The target is a putative pterin-4-alpha-carbinolamine dehydratase from Flavobacteriaceae.

Target sequence: MEKLTPSSIQERIQKLPGWTYNGNAIETQLKFKDFKEAFSVMTRIAFECEALNHHPDWKNVYNQLHIALNTHDVQGITDKDFALAHKIQDILSD

Starting minibinder sequence: YVDFDALLARDDVTLEEIARQFRRAFLPLFREYGGEDPFSAEGVTAQVFVTRDDGQLYLVVEHTLRARSGRVMVFENWFPLPDNQ

Predicted structure:
Amino acid sequence: MEKLTPSSIQERIQKLPGWTYNGNAIETQLKFKDFKEAFSVMTRIAFECEALNHHPDWKNVYNQLHIALNTHDVQGITDKDFALAHKIQDILSD
Amino acid sequence: YVDFDALLARDDVTLEEIARQFRRAFLPLFREYGGEDPFSAEGVTAQVFVTRDDGQLYLVVEHTLRARSGRVMVFENWFPLPDNQ
Repeated sequence: MEKLTPSSIQERIQKLPGWTYNGNAIETQLKFKDFKEAFSVMTRIAFECEALNHHPDWKNVYNQLHIALNTHDVQGITDKDFALAHKIQDILSD
Repeated sequence: YVDFDALLARDDVTLEEIARQFRRAFLPLFREYGGEDPFSAEGVTAQVFVTRDDGQLYLVVEHTLRARSGRVMVFENWFPLPDNQ
């Protein structure tokens, strides 16, 4: 599992509307119609986390969900972080 | 089916009942959105508590999911509460 360079991160994050790189994680802030929708999306994300063997740092406050992804083992961003971010975007567009 | 917004708006419901209702609602959500379910129903638990963060009081529902792989995922759902002294 290889840590991505900052330039690679900046290039790849351009393919993820609504996501930013803060120097430590790639992150997004989501707002849903209500809690039910937020909870349903989190549940679907949990399925993808198990499939990828990779888990987010996230916080849900009612209808809002903040997601931050990094790979703690390498203290950086890896392909797994972007793979999960793309799966999350797929869930959101579904 | 549980209407979470209605449940949380009630002032006559206990924290234990909230936890029970969140737990009961979990499986239908997986069935609605999931294909092959990687989590077991027996591995789903919930607990509810109140905490203060940065001056704001919250009701927190902690929903624990145990995957068939043995891995654990934790949902924490935070709900702002009025601060009545």

Nothing here rests on measurement; every structure and every effect on binding is predicted.

## Trial 1: F75N

F75, on the binder's third strand, sits among target F39, M42, T43, A46 and W58. Predicted binding under F75N is impaired, and the starting design remains the current lead. The variant cannot be placed reliably on the target, so its contacts are unknown. Most likely a small polar amide is a poor substitute for a ring in such nonpolar surroundings.

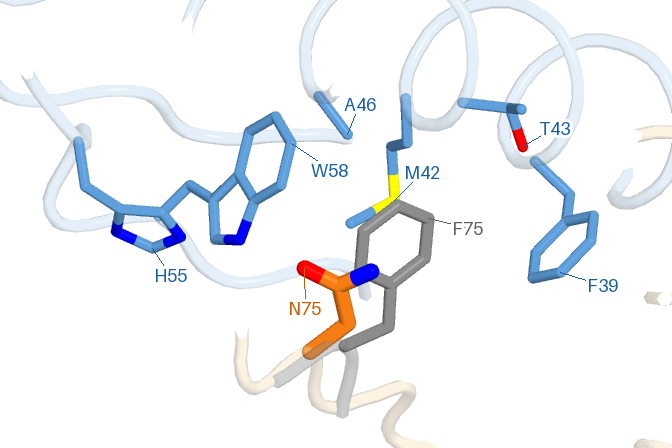
F75N, with the old side chain in gray, the new one in orange, and target F39, M42, T43, A46, H55 and W58 in blue. Throughout, dashed lines are the polar contacts of just the one model drawn; the text follows the consensus of the predictions, so the two can differ.

## Trial 2: D37E

Binder D37 lies in a loop, against target F47. What is modeled here is D37E, and it appears to leave binding unaffected. The glutamate makes no lasting contact with the target, which suggests that the aspartate's touch on F47 is worth little. The replacement is not kept.

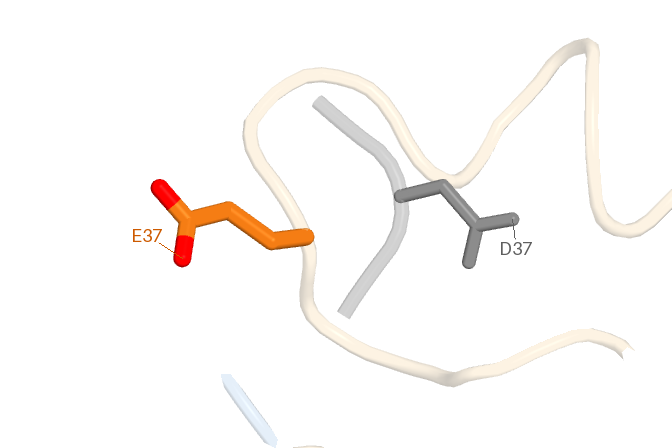
D37E, with the old binder superimposed on the new pose and no target residue near enough to draw.

## Trial 3: P38Y

Next along the binder loop, P38 touches target F47 and E50. In silico, P38Y should raise affinity substantially, and this variant becomes the current lead. The tyrosine keeps both partners and extends to target A51, probably helping by covering more of the target helix with its broad ring.

Other contacts shift too and may contribute. Binder F4, A25 and R71 gain packing against target K36, F39 and N53, respectively, while binder D5, D37 and F75 lose it against target Y62, F47 and A46.

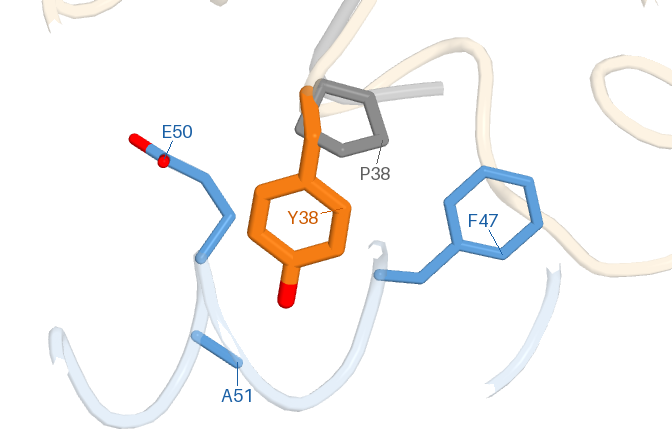
P38Y beside target F47, E50 and A51.

## Trial 4: Y38N

Binder Y38, spanning target F47, E50 and A51, is now replaced by asparagine. Predicted binding under Y38N is severely impaired. The asparagine reaches only target E50; elsewhere, binder L29 loses target S40 and binder H63 gains target F39. With both proline and asparagine well behind tyrosine, the position seems to reward a large side chain with a flat packing face. Y38 stays.

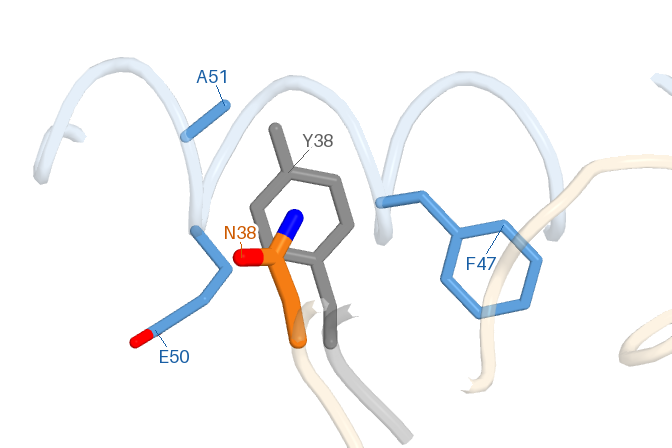
Y38N beside target F47, E50 and A51.

## Trial 5: V74Y

V74, on the binder's third strand, only grazes target W58. The modeled replacement is V74Y, and it appears to make no difference to binding. Y74 forms a backbone hydrogen bond with W58, and binder M73 picks up target P56. A backbone bond needs no particular side chain, which may be why the larger ring brings no advantage. The current lead keeps valine.

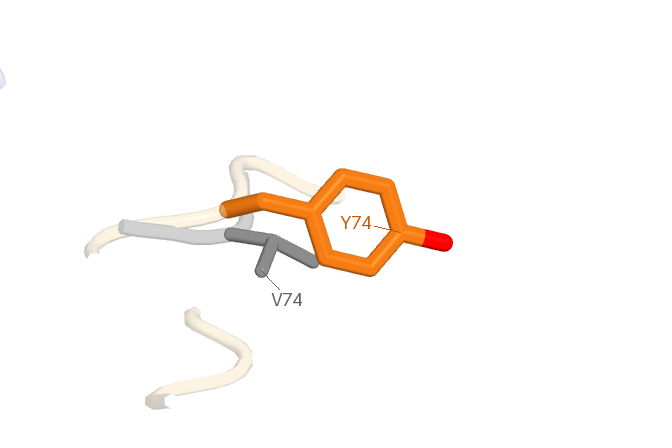
V74Y, with no target residue near enough to draw.

## Trial 6: F30M

F30, on the binder's second helix, rests against target T43 and F47. By computation, F30M should raise affinity, and it joins Y38 in the current lead. Of those partners, methionine retains only F47. Binder H63 gains target F39, while binder Y38 gives up target F47. These contacts do not readily explain the gain, though a flexible nonpolar chain may fit beside F47 more comfortably than a rigid ring.

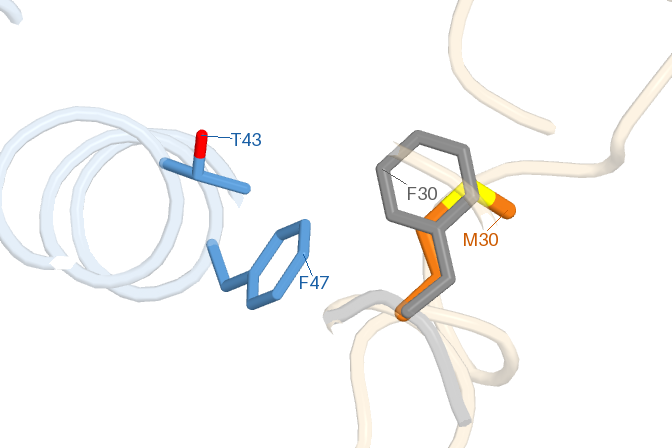
F30M with target T43 and F47.

## Trial 7: G35Y

G35, in the loop after the binder's second helix, makes only glancing contact with target F47. Under G35Y, computed binding is much weaker, so glycine stays. The tyrosine lies against target F47 and E48 and hydrogen bonds to E48, but binder L29 loses target S40 and binder Y33 loses target F47. Plausibly the added bulk disturbs the helix packing, or the loop needs glycine's backbone freedom. New contacts at one site can come at a cost next door.

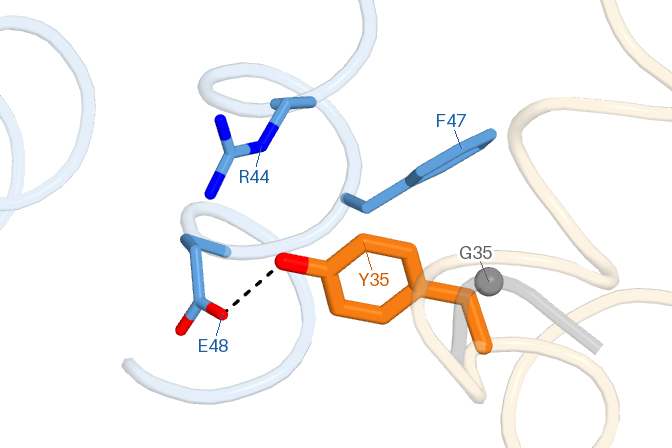
G35Y with target R44, F47 and E48.

## Trial 8: F75M

In the current lead, binder F75 contacts target F39, M42 and W58. This time F75M is modeled, and it appears to preserve binding. Methionine holds the same partners and adds target T43. Set beside the asparagine result, this suggests that the site needs nonpolar bulk but not necessarily an aromatic ring. F75 is retained.

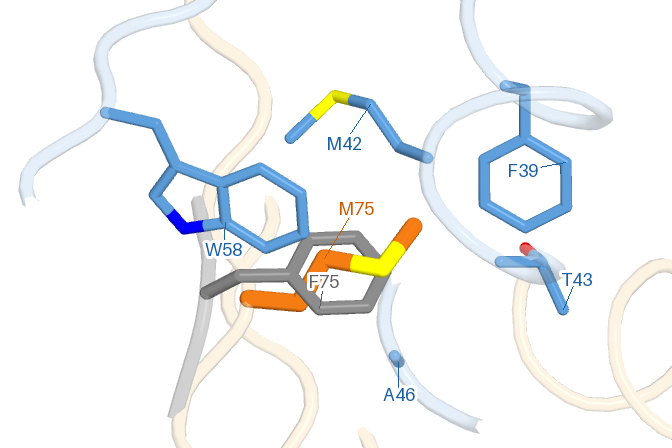
F75M among target F39, M42, T43, A46 and W58.

## Trial 9: L65E

L65, on the binder's second strand, just brushes target A46. In silico, L65E should lower affinity sharply, and leucine stays. No dependable bound arrangement emerges, so any explanation is tentative. The replacement may bury a charge against a nonpolar part of the target, or unsettle the binder's own core. Sparse target contact does not mean a position is free to change.

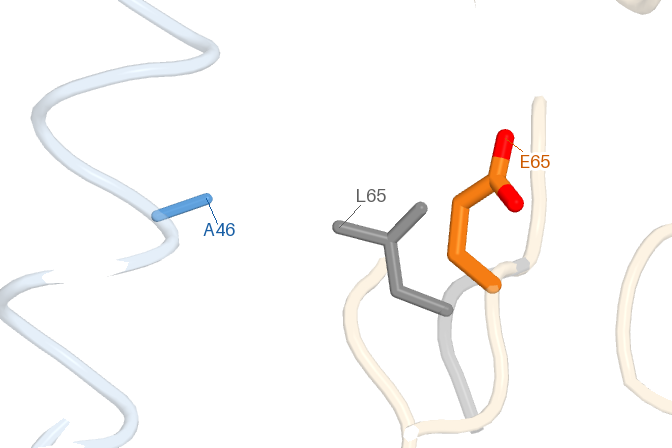
L65E near target A46.

## Trial 10: F26V

F26, on the binder's second helix, meets target F39 and T43. Predicted binding under F26V is preserved. Valine still touches target F39, and binder F75 takes up the contact with T43, perhaps compensating for the smaller side chain. The current lead is unchanged.

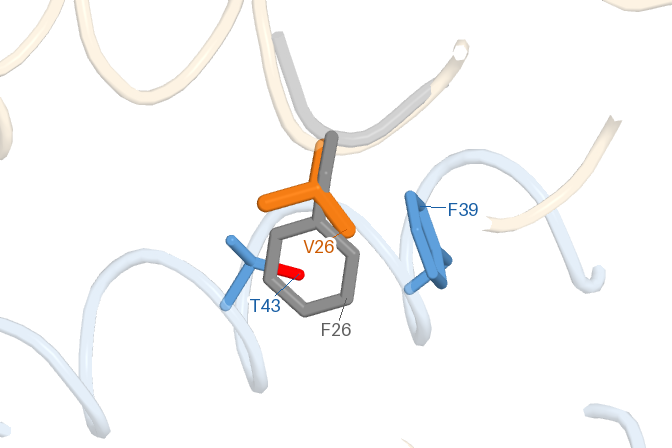
F26V with target F39 and T43.

## Trial 11: D53T

D53, on the binder's first strand, is in marginal contact with target K59. When D53T is modeled, binding appears unaffected. Threonine finds no consistent partner on the target, so any attraction between the aspartate and the lysine probably counts for little. The replacement is not carried forward.

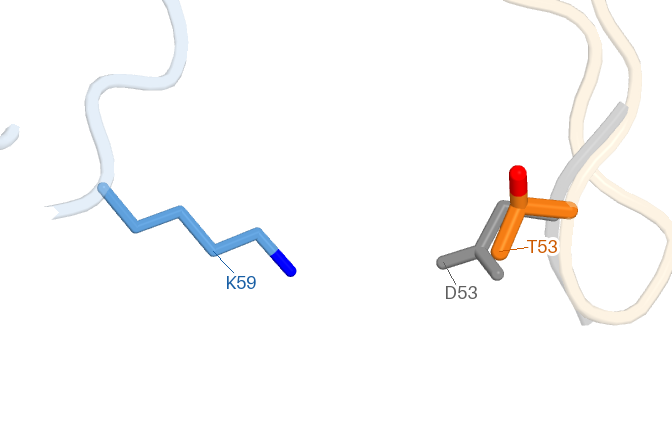
D53T near target K59.

## Trial 12: A67S

A67, on the binder's second strand, sits against target E50. By prediction, A67S should not alter affinity. Serine keeps that contact and adds a hydrogen bond to E50. Binder R71 also bonds to the E50 backbone, while binder Y1 loses target K36. The new bonds may do little more than replace bonds to water. Alanine stays.

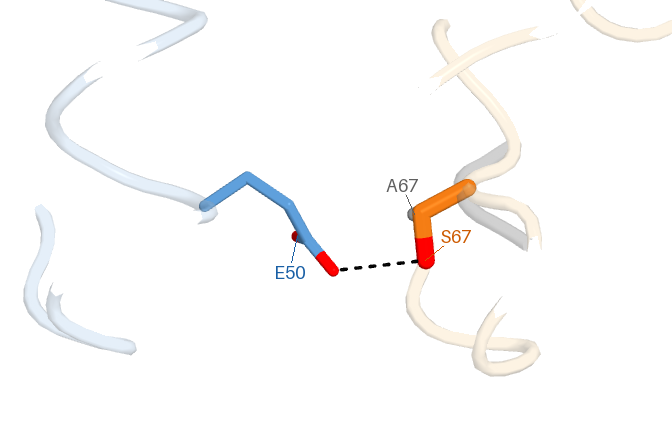
A67S beside target E50.

## Trial 13: W78Y

W78, on the binder's third strand, forms backbone-to-backbone hydrogen bonds with target N60 and Y62 and leans on target V61. Modeled binding under W78Y is maintained. Tyrosine keeps all of this and also touches target K59. The backbone pairing is likely what matters, with either aromatic side chain serving alongside it. The current lead keeps tryptophan.

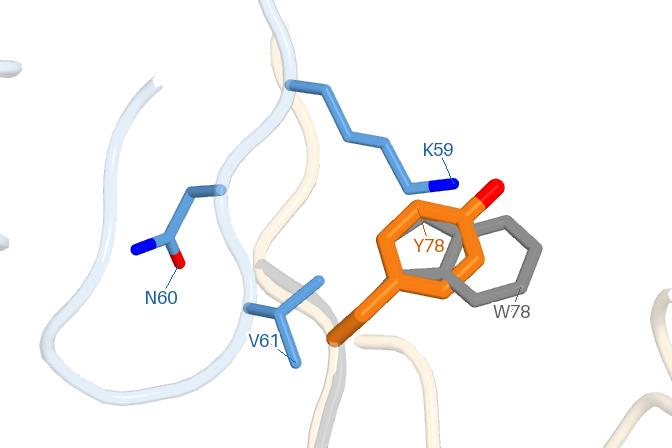
W78Y with target K59, N60 and V61.

## Trial 14: S69N

Binder S69 hydrogen bonds to target E50 from a loop. The modeled change is S69N, and it appears to leave binding as it was. Asparagine bonds to the same glutamate, so one small hydrogen bond donor seems as good as the other. Serine is retained.

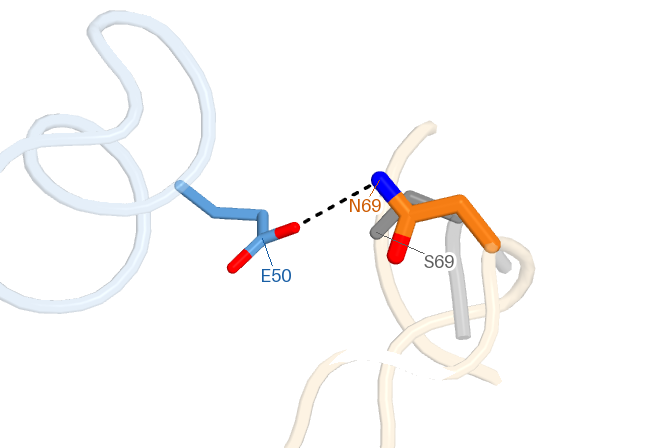
S69N beside target E50.

## Trial 15: F4P

F4, on the binder's first helix, lies across target F35, K36 and F39. In silico, F4P should lower affinity, so phenylalanine stays. Proline touches target F35 and Y62 instead. Binder A25 loses target F39, although binder D5 and Y38 regain packing with target Y62 and F47, respectively. The likely cost is poorer coverage of target F39 and K36, and proline may also alter the start of the helix.

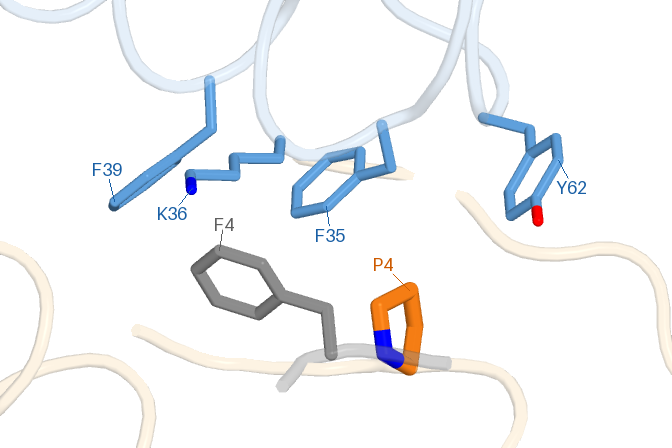
F4P with target F35, K36, F39 and Y62.

## Trial 16: R71M

R71, on the binder's third strand, forms a salt bridge with target E50 and both touches and hydrogen bonds to target N53. Predicted binding under R71M is impaired. Methionine merely skims E50 and no longer engages N53. It has much of arginine's length but neither its charge nor its hydrogen bond donors, which probably explains the loss. Arginine stays.

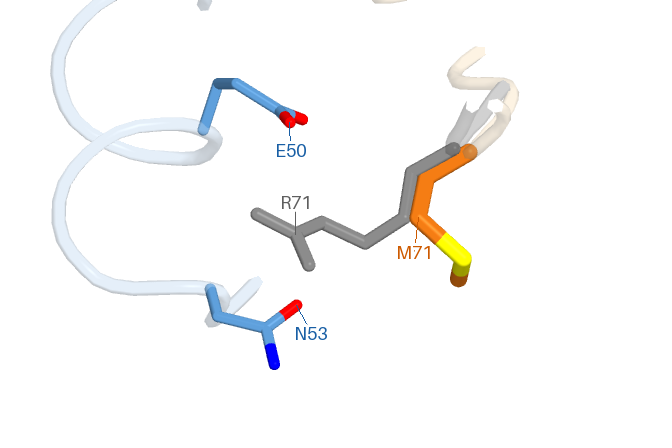
R71M with target E50 and N53.

## Trial 17: T64I

T64, on the binder's second strand, has no persistent contact with the target. What is modeled is T64I, and it appears to have no effect on binding. Isoleucine makes no regular contact either, and both residues are beta-branched and suit a strand, so presumably little changes. The replacement is not kept.

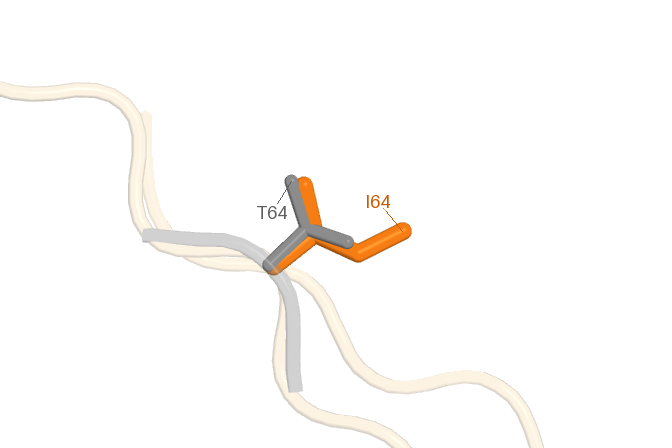
T64I, with no target residue near enough to draw.

## The best design and what the target wants

The best design carries P38Y and F30M. It is predicted to bind far better than the start, and its interface is modeled with confidence.

Final sequence: YVDFDALLARDDVTLEEIARQFRRAFLPLMREYGGEDYFSAEGVTAQVFVTRDDGQLYLVVEHTLRARSGRVMVFENWFPLPDNQ

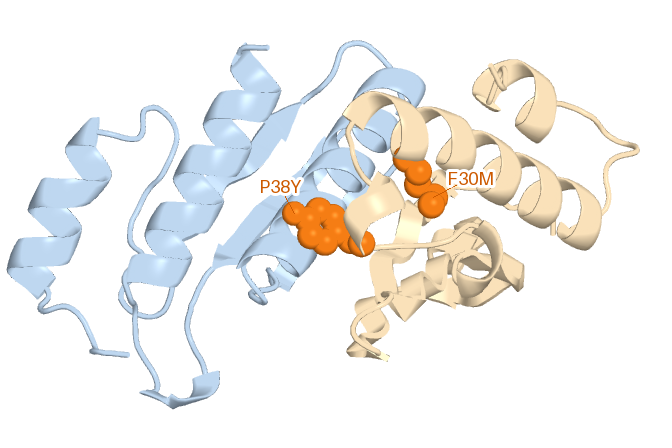
The final complex, with the target in pale blue, the binder in pale orange and the side chains that differ from the start as orange spheres.

The predictions favor broad nonpolar coverage of the target's helical face, from F35 and F39 through F47 to A51. On the binder, that means a large ring such as tyrosine at 38, methionine over phenylalanine at 30, phenylalanine at 4, and nonpolar bulk, either phenylalanine or methionine, at 75 against target F39, M42 and W58. Binder position 26 tolerates the smaller valine.

Among polar contacts, they favor binder R71 facing target E50 and N53, while extra hydrogen bonds to E50 bring no evident gain. Backbone pairing with target N60 and Y62 persists with either tryptophan or tyrosine at binder position 78.

The binder replacements they advise against are a small polar side chain at 38 or 75, a negative charge at 65, a bulky ring in place of G35, proline at 4, and a nonpolar substitute for R71.